# Design review: an antibody Fv against a bacterial MaoC-like protein

The starting design was an antibody Fv set against neighbouring strands and loops of a bacterial MaoC-like domain-containing protein, mainly through its heavy chain. All structures and binding outcomes here were computed, not measured.

Target: MDRYWDDLRVGECWTSAPFTVSAEEIVAFGRAYDPQPMHTDPAAAARGRFGGLIASGWHVAALAMRAFVGAKPFGDTPLLGIGVDELRWLKPVRPGDELTVRREVIELKRSESKPDRGMVRTRGTVTDGSGETVMTVEVLTQMPLRPTGP

Starting design: VH: EVQLVQSGAEVKKPGASVKVSCKASGYKLYYMTIHWVRQAPGQGLEWIGGIIIPQGTTKYRQKFQGRVTMTADTSTSTVYMELSSLRSEDTAVYYCARVYRNLYDGLEIDALYVWGQGTLVTVSS VL: DVQVTQSPSSLSASVGDRVTITCRSSQSVKTPGGRILFSWYLHKPGKAPQLLIYEVSNRLSGVPDRFSGSGSGTDFTLTISSLQPEDFATYYCMQRYKMSITFGQGTKVEIK

The two are predicted to dock like this:
């Protein structure tokens, strides 16, 4: 599907299908990337302040990206991640929690120096099955403009 | 500190509509879900529905589907519940409520902890 | 639709008595991750409802330890181990499933 920067509109939204994360996945990610006991050791986590195993916040961010990339709501055109702003983890994610990702285009800016590309700022949110927000982020992405003929 | 403040009491005739407001006091009402609950005289608590902010996604109890509309104004940190085609049975105290989460003390509560003070709506001819 | 039946509808007790209030759900409801979002509230006339117990058995900070919650499956119980004069009120259980909420009918506790 050929979507380009100039096909996007401020206010455009995409929402994922619901998905879950297992305890096994949480521990695997924790051991690899965030090896704190609350992410890797269910017994230690149960005695801790969270009362049980919770996913690393970075794992939740990665799951949100996986859902977005897998669904390709902005099409097959290459997207270059430039950065993130205002990343917040608002609620622990526990094994089996049902999660939904939403991305909304909040800003579009054409490149001033490069006529073939523009910048897209999206507001990303992750919500659980009860409707509570677990993570927020603004993602800054570079995207090509639709090619013009000679 | 963490408060919800509701609009004042209302008296309405049957067939009219009422719009009750619920405003966050001292914080922004954003990335939250607000629920509405009522209690008619001599009756128990009854859930009406909820709204996710800022998305505006709503879920209503089926009994109210078609008569209730919930909206939010994030710029003023205010949620509204509008009930139309009022009947005498709609006489009740209406509450807004939300869950509580405080990352600084690690407290996570998936239950209605923060409540507005209530708004009495009286429907009489 | 999940229905929640609460019993008794009212009771009278003396200060110091052990009081038990029960709720039964029409079906066992858990989050996809197996959590049971079941809670108990106290309600006095002229005041907003007040949360006591969340997620079956977790007592909210500041709630006296004479209040306890228990249960599993479809059956849930609030216990007041030694009733105090300030405990006369109407008590409600609540089950949450996704965005939907169901309250029990309430139990009015009167102090003799």
């Amino acid at each position: 599907m050929d979507r380009y920067w100039d096909d996007l509109r401020v206010g455009e939204c995409w929402t994922s299908a619901p998905f879950t994360v297992s305890a096994e996945e949480i521990v695997a990610f924790g051991r690899a990337y965030d090896p704190q006991p609350m992410h890797t050791d269910p017994a230690a986590a149960a005695r801790g302040r969270f009362g049980g195993l919770i996913a690393s916040g970075w794992h939740v961010a990665a799951l949100a990206m996986r859902a977005f990339v897998g669904a390709k709501p902005f099409g097959d055109t290459p997207l270059l991640g430039i950065g993130v702003d205002e990343l917040r983890w608002l609620k622990p994610v526990r094994p089996g929690d049902e999660l939904t990702v939403r991305r909304e285009v909040i800003e579009l800016k054409r490149s001033e120096s490069k006529p073939d590309r523009g910048m897209v700022r999206t507001r990303g949110t992750v919500t659980d099955g009860s409707g509570e927000t677990v993570m927020t982020v603004e993602v800054l992405t570079q995207m090509p403009l639709r090619p013009t003929g000679p | 500190e963490v408060q919800l403040v509701q609009s004042g009491a209302e008296v309405k005739k049957p067939g009219a509509s009422v719009k009750v407001s619920c405003k966050a006091s001292g914080y922004k009402l954003y990335y939250m879900t607000i629920h509405w609950v009522r209690q008619a005289p001599g009756q128990g608590l009854e859930w009406i529905g909820g709204i996710i902010i800022p998305q505006g996604t709503t879920k209503y109890r089926q009994k109210f589907q078609g008569r209730v509309t919930m909206t939010a104004d994030t710029s003023t940190s205010t949620v509204y519940m509008e009930l139309s085609s009022l009947r005498s049975e709609d006489t009740a105290v209406y509450y807004c409520a939300r869950v509580y989460r405080n990352l600084y003390d690690g407290l996570e509560i998936d239950a209605l902890y923060v409540w507005g003070q209530g708004t009495l709506v009286t429907v009489s001819s | 639709d999940v229905q929640v039946t609460q019993s008794p509808s009212s009771l009278s007790a003396s200060v110091g008595d052990r009081v038990t209030i029960t709720c039964r759900s029409s079906q066992s409801v858990k989050t996809p991750g197996g959590r049971i979002l079941f809670s108990w509230y106290l309600h006095k006339p002229g005041k907003a409802p007040q949360l006591l117990i969340y997620e079956v058995s977790n007592r909210l900070s500041g709630v006296p330890d004479r209040f306890s919650g228990s249960g599993s499956g479809t059956d849930f119980t609030l216990t007041i181990s030694s009733l105090q004069p300030e405990d006369f009120a109407t008590y409600y259980c609540m089950q949450r499933y996704k965005m939907s909420i169901t309250f029990g009918q309430g139990t009015k506790v009167e102090i003799k």

Binder residues carry H: (heavy) or L: (light), and target residues have no prefix. Numbering is sequential along each chain.

In CDR-H1, H:Y30 hydrogen-bonded to R123, and H:Y31 lay against L90, T125, T133 and T136. CDR-H2 touched G131 and R102. In CDR-H3, H:R101, H:E108 and H:D110 formed salt bridges with E132, R94 and K91 respectively. From CDR-L3, L:R96 also paired with E132.

## H:T33S and H:L103Y

The H:T33S and H:L103Y edits were predicted to be about neutral for binding. In CDR-H1, serine traded threonine's hydrogen bond to the G131 backbone for one to E132. In CDR-H3, tyrosine rested on L90 as leucine had. L:R96 gained packing against E132, but H:R101 lost its salt bridge there. These shifts may have cancelled out, and the start remained the baseline.

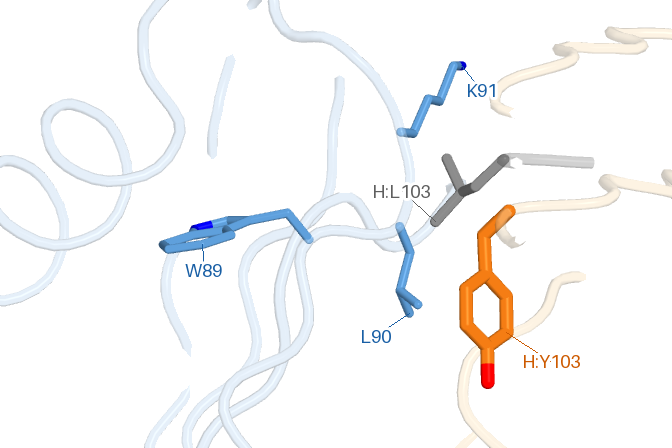
H:L103Y beside W89, L90 and K91, with the old side chain gray, the new one orange and target residues blue. Only one of the repeated predictions is pictured each time, with dashes for its possible hydrogen bonds; a bond that most other predictions lack is treated as absent in the text.

## H:G106K and L:R35L

Bearing H:G106K and L:R35L, the binder was predicted to bind less strongly. H:G106 in CDR-H3 had grazed R49, while L:R35 in CDR-L1 sat near the like charges of K91 and R94. The variant could not be placed reliably. A lysine near R49 may have been repelled, but neither edit was tested alone, and neither was kept.

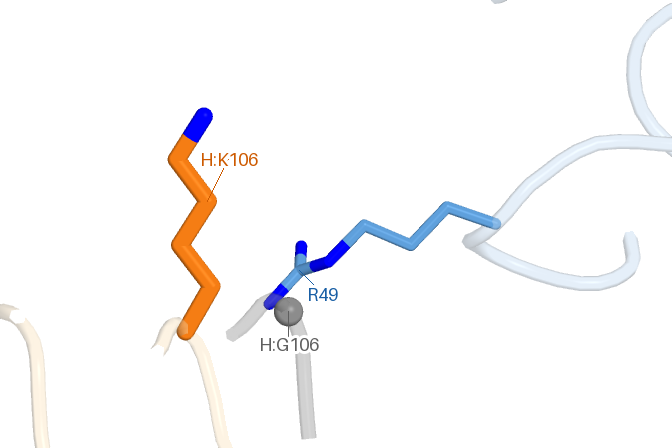
H:G106K beside R49.

## H:Q55M

In predicted binding, H:Q55M made the binder inferior to the baseline. This CDR-H2 glutamine had rested against R102 on a target strand. With methionine the binding geometry was uncertain, leaving no contacts to explain the decline. The baseline stood.

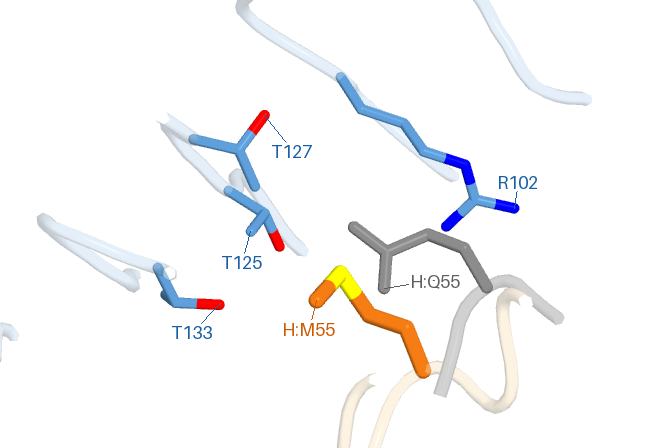
H:Q55M with R102, T125, T127 and T133.

## H:I52F

H:I52F left the Fv a weaker predicted binder and was dropped. The CDR-H2 isoleucine had sat against G131, where the lack of a side chain allows a close approach. A phenyl ring may have been too bulky there, though no dependable structure confirmed it.

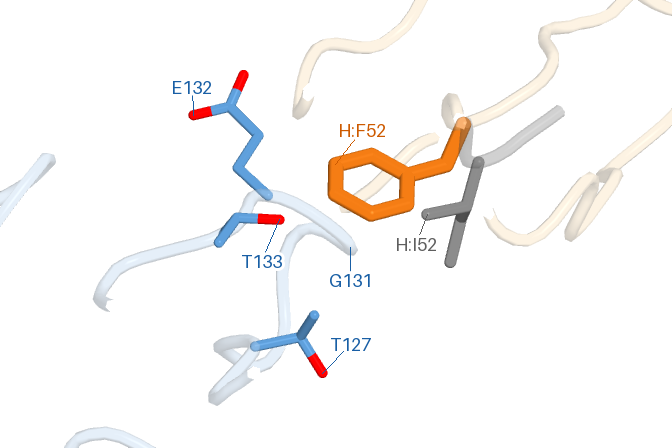
H:I52F with T127, G131, E132 and T133.

## H:E108V

H:E108V raised predicted affinity greatly and entered the baseline. The CDR-H3 glutamate had lain against K91 and formed a salt bridge with R94; valine kept only the K91 contact. H:D110 gained a hydrogen bond to S130 while nearing the like-charged D128, and L:R96 settled against S130. H:R101 lost its L90 backbone bond and K91 packing, and H:L103 left L90.

A small hydrophobic side chain may suit the aliphatic stem of K91, and an exposed salt bridge often barely repays the cost of shedding water. The shift toward S130 may also have helped.

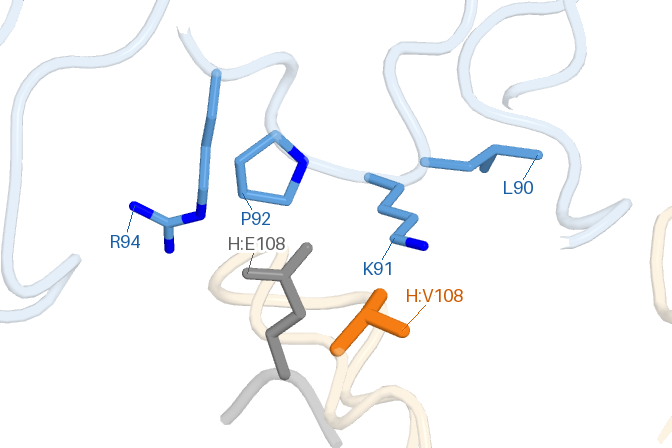
H:E108V with L90, K91, P92 and R94.

## H:Y31E

The H:Y31E edit hurt predicted binding badly and was not kept. Tyrosine had spanned L90, T125, T133 and T136, whereas the glutamate variant had no well-defined placement. This baseline probably depended on the ring's broad contact.

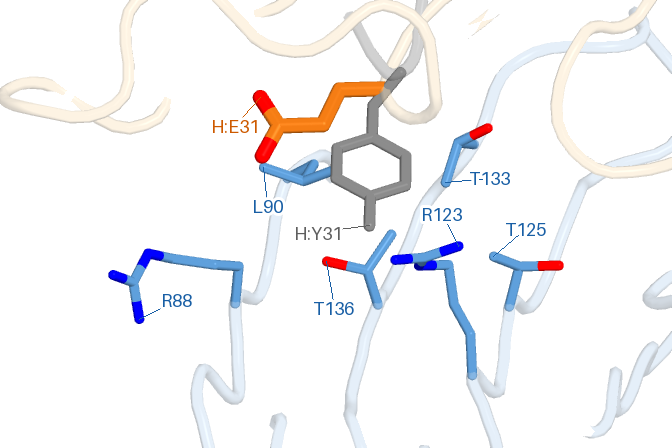
H:Y31E with R88, L90, T125, T133 and T136.

## H:H35R and H:D110W

With H:H35R and H:D110W, the binder was expected to bind far less strongly. H:H35 in CDR-H1 had only brushed E132, but H:D110 had paired with K91 and hydrogen-bonded to S130. No trustworthy complex emerged. Loss of the carboxylate or added bulk at either site could have been responsible, and both edits were dropped.

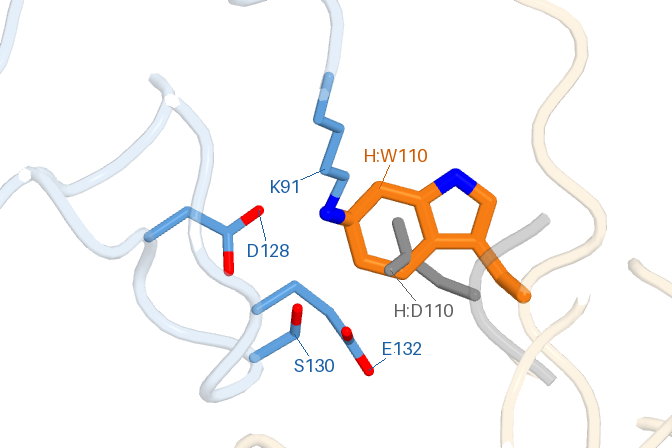
H:D110W with K91, D128, S130 and E132.

## H:L107I and L:M99L

H:L107I with L:M99L fell below the baseline in modelled binding. In CDR-H3, isoleucine reached F50 where leucine had made no lasting contact, and H:R101 regained its bond to the L90 backbone. In CDR-L3, L:L99 only skimmed G129 and S130, losing the backbone-to-backbone hydrogen bond with G129. That loss may have outweighed the gains, and the pair was set aside.

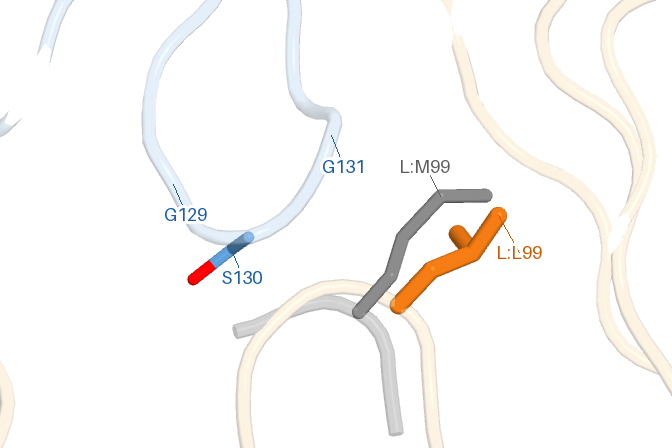
L:M99L with G129, S130 and G131.

## H:P54S

H:P54S left a much weaker predicted binder, so the baseline stayed. The CDR-H2 proline had no consistent target contact and the variant's position was unresolved, so contacts did not explain the result. Proline may have steadied this version of the loop.

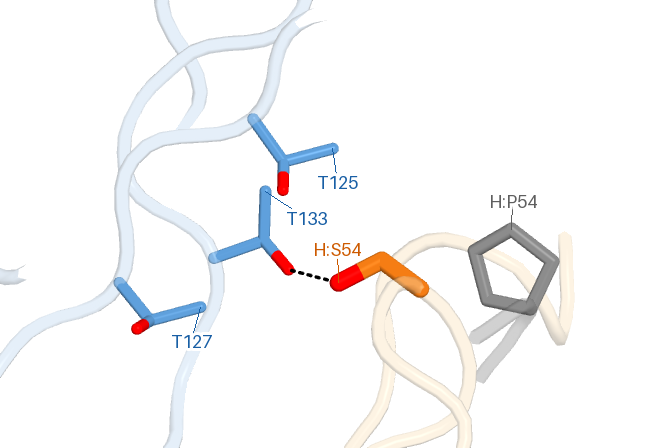
H:P54S with T125, T127 and T133.

## H:Y31S and L:G33Y

Together, H:Y31S and L:G33Y lowered predicted affinity sharply and were discarded. Serine removed the ring spanning L90 and the nearby threonines, while tyrosine added bulk where a CDR-L1 glycine had lightly met P95 and G96. Either could have hurt, and the complex was too uncertain to tell.

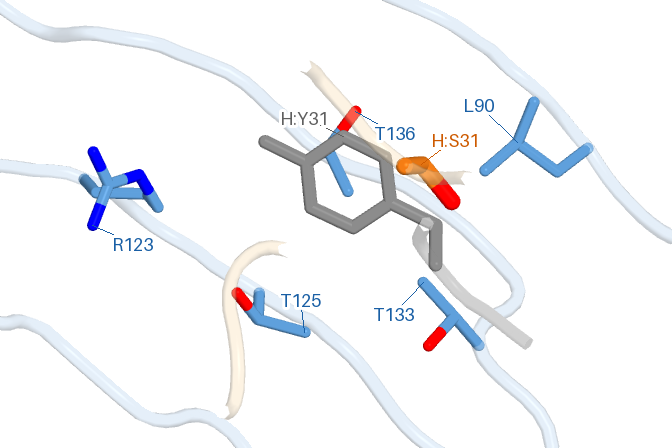
H:Y31S with L90, R123, T125, T133 and T136.

## H:Q55M and H:G56D

The H:Q55M and H:G56D edits helped predicted binding, and both were carried forward. Where glutamine had met only R102, methionine lay across T100, R102, T125 and T127. Its flexible, nonpolar chain plausibly suited the threonine methyl groups and arginine stem. H:D56 just reached R102, whereas glycine had made no stable contact.

H:Y30 gained packing against R123 and a hydrogen bond to T125, and the H:P54 backbone bonded to R102. H:Y31 lost packing against T125 and T133, and L:P32 left G96. Since H:Q55M alone had hurt the starting design, its value apparently depended on context, perhaps H:D56, H:V108 or both.

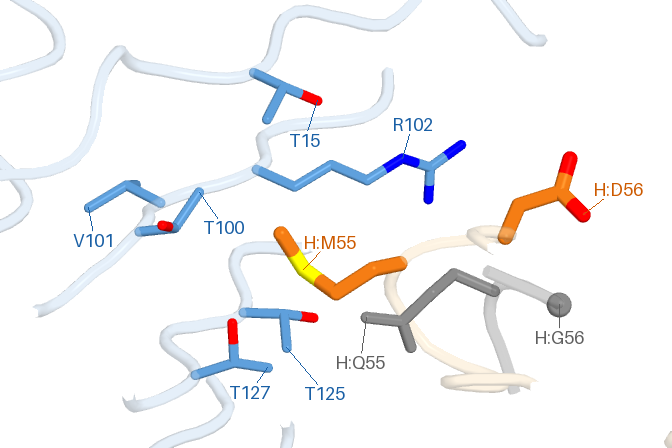
H:Q55M and H:G56D with T100, R102, T125 and T127.

## H:Y30F and H:P54S

Bearing H:Y30F and H:P54S, the binder was predicted to bind more strongly and became the baseline. Phenylalanine stayed against R123 and T136 but gave up the hydrogen bond to T125. Serine retained proline's T125 contact, made its backbone bond to T125 instead of R102, and both touched and hydrogen-bonded to T133.

A small hydroxyl side chain seemed to fit these threonines. However, H:P54S alone had been very harmful earlier, so the fit may have required H:F30 or the altered CDR-H2.

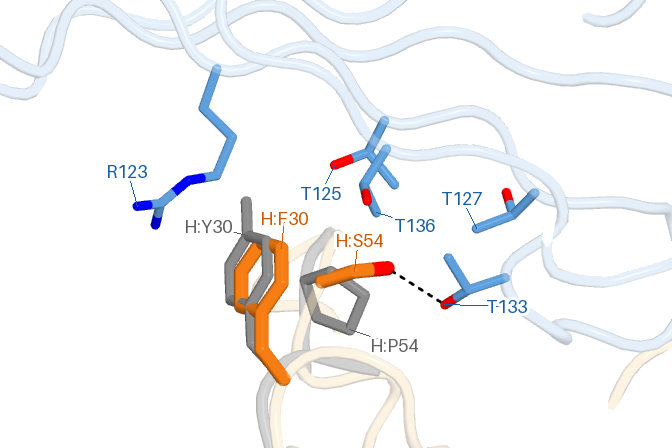
H:P54S and H:Y30F with R123, T125, T133 and T136.

## H:M55D and H:D56E

In computed binding, H:M55D and H:D56E made the binder far inferior to the baseline, which was retained. Aspartate kept R102 but lost T100, T125 and T127, and H:E56 found no steady partner. L:R96 also lost its S130 packing. Negative charge near R102 apparently could not replace methionine's nonpolar coverage.

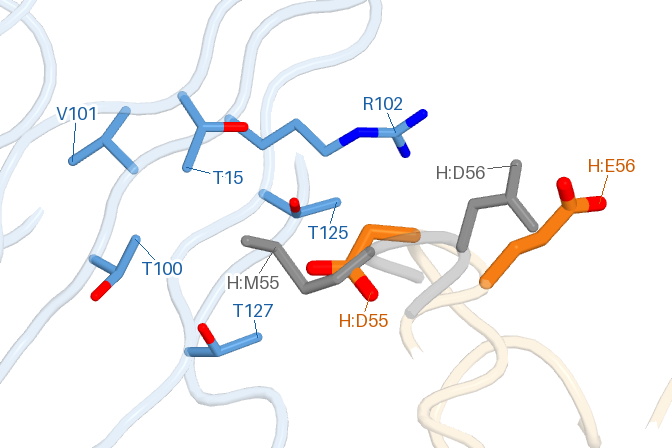
H:M55D and H:D56E with T100, R102, T125 and T127.

## H:D56T and H:D105K

H:D56T and H:D105K left a far weaker predicted binder and were not adopted. Threonine brushed R102 much as aspartate had. In CDR-H3, lysine lost the backbone hydrogen bond to R49, possibly through charge repulsion. The H:F30 contact with T136, H:S54 packing against T133 and the H:R101 bond to L90 also disappeared. Lysine seemed the likelier cause, though it was not isolated.

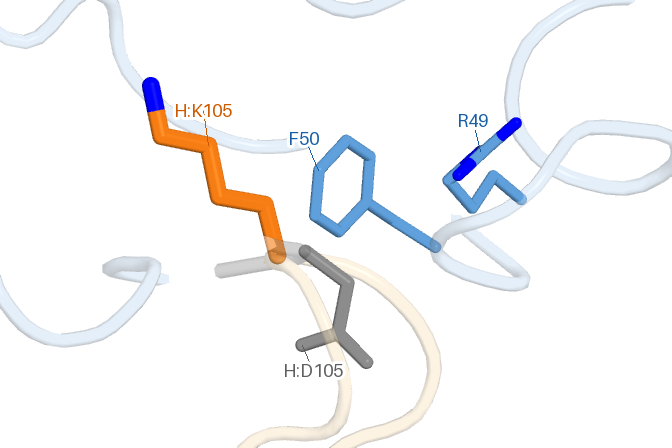
H:D105K with R49 and F50.

## H:Y31E and H:D105E

H:Y31E with H:D105E kept predicted affinity about unchanged, and the baseline stood. H:E31 retained the L90 contact and a backbone bond to T133, lost T136 and formed a salt bridge with R88. H:E105 preserved the backbone bond to R49. H:K28 gained a salt bridge with E86, while H:S54 and L:R96 lost packing against T133 and S130 respectively. The new charge pairs may have offset these losses, in a setting more tolerant of H:Y31E than the earlier one.

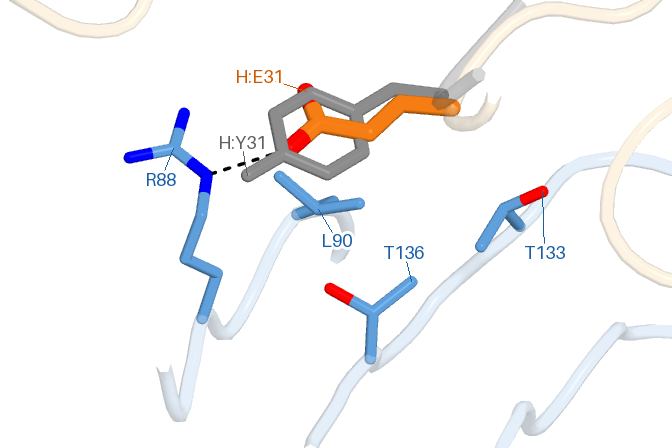
H:Y31E with R88, L90, T133 and T136.

## H:F30R

The H:F30R edit hurt predicted binding and was dropped. Arginine still lay against R123 but lost T136 and brought like charges together, probably a poorer match than a neutral ring.

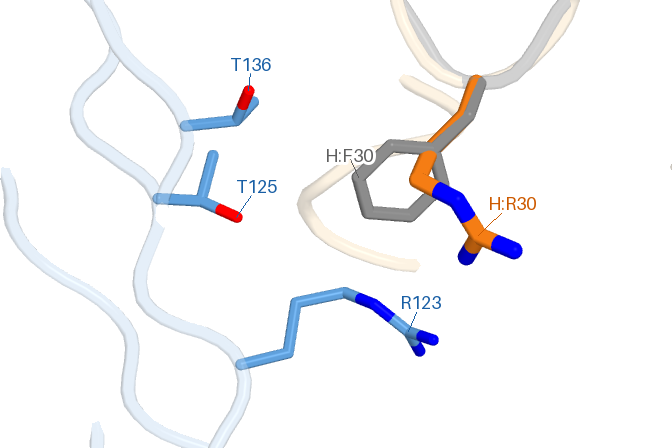
H:F30R with R123, T125 and T136.

## The final design and what the target favored

The best design carried H:Y30F, H:P54S, H:Q55M, H:G56D and H:E108V. It ranked far above the start in predicted binding, with a confidently modelled interface.

Final design: VH: EVQLVQSGAEVKKPGASVKVSCKASGYKLFYMTIHWVRQAPGQGLEWIGGIIISMDTTKYRQKFQGRVTMTADTSTSTVYMELSSLRSEDTAVYYCARVYRNLYDGLVIDALYVWGQGTLVTVSS VL: DVQVTQSPSSLSASVGDRVTITCRSSQSVKTPGGRILFSWYLHKPGKAPQLLIYEVSNRLSGVPDRFSGSGSGTDFTLTISSLQPEDFATYYCMQRYKMSITFGQGTKVEIK

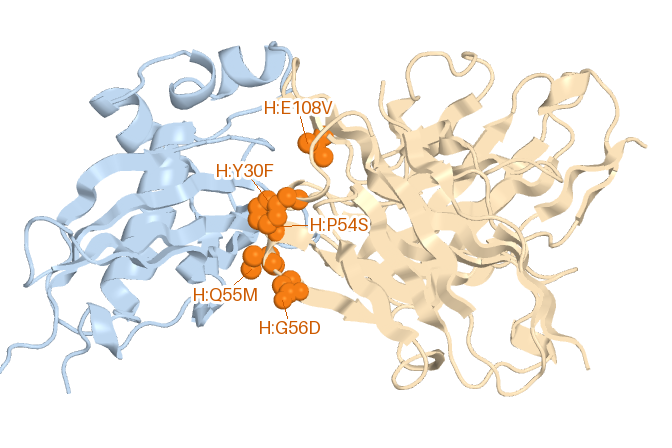
The final complex, with the target pale blue, the binder pale orange and side chains that differ from the start as orange spheres.

On the strands, the predictions favored an aromatic H:F30 against R123 and T136, a small polar H:S54 by T125 and the adjoining T133, and a long nonpolar H:M55 across T100, R102, T125 and T127, with H:D56 alongside. These were supported as a set, since the serine and methionine each hurt when introduced alone.

At the loops, the predictions favored a small hydrophobic H:V108 against K91, the only gain traced to a single edit. They also favored designs that kept H:I52 against G131, H:D110 paired with K91, H:R101 and L:R96 paired with E132, and an acidic residue at H:105. Tyrosine was the safer choice at H:31, with glutamate tolerated only in the later design alongside H:E105.

Predicted binding fell in variants that put positive charge near R49 or R123, added bulk at H:52 or H:110, or shortened H:M55 to an acid. Of these cautions, only H:F30R and H:I52F were tested singly.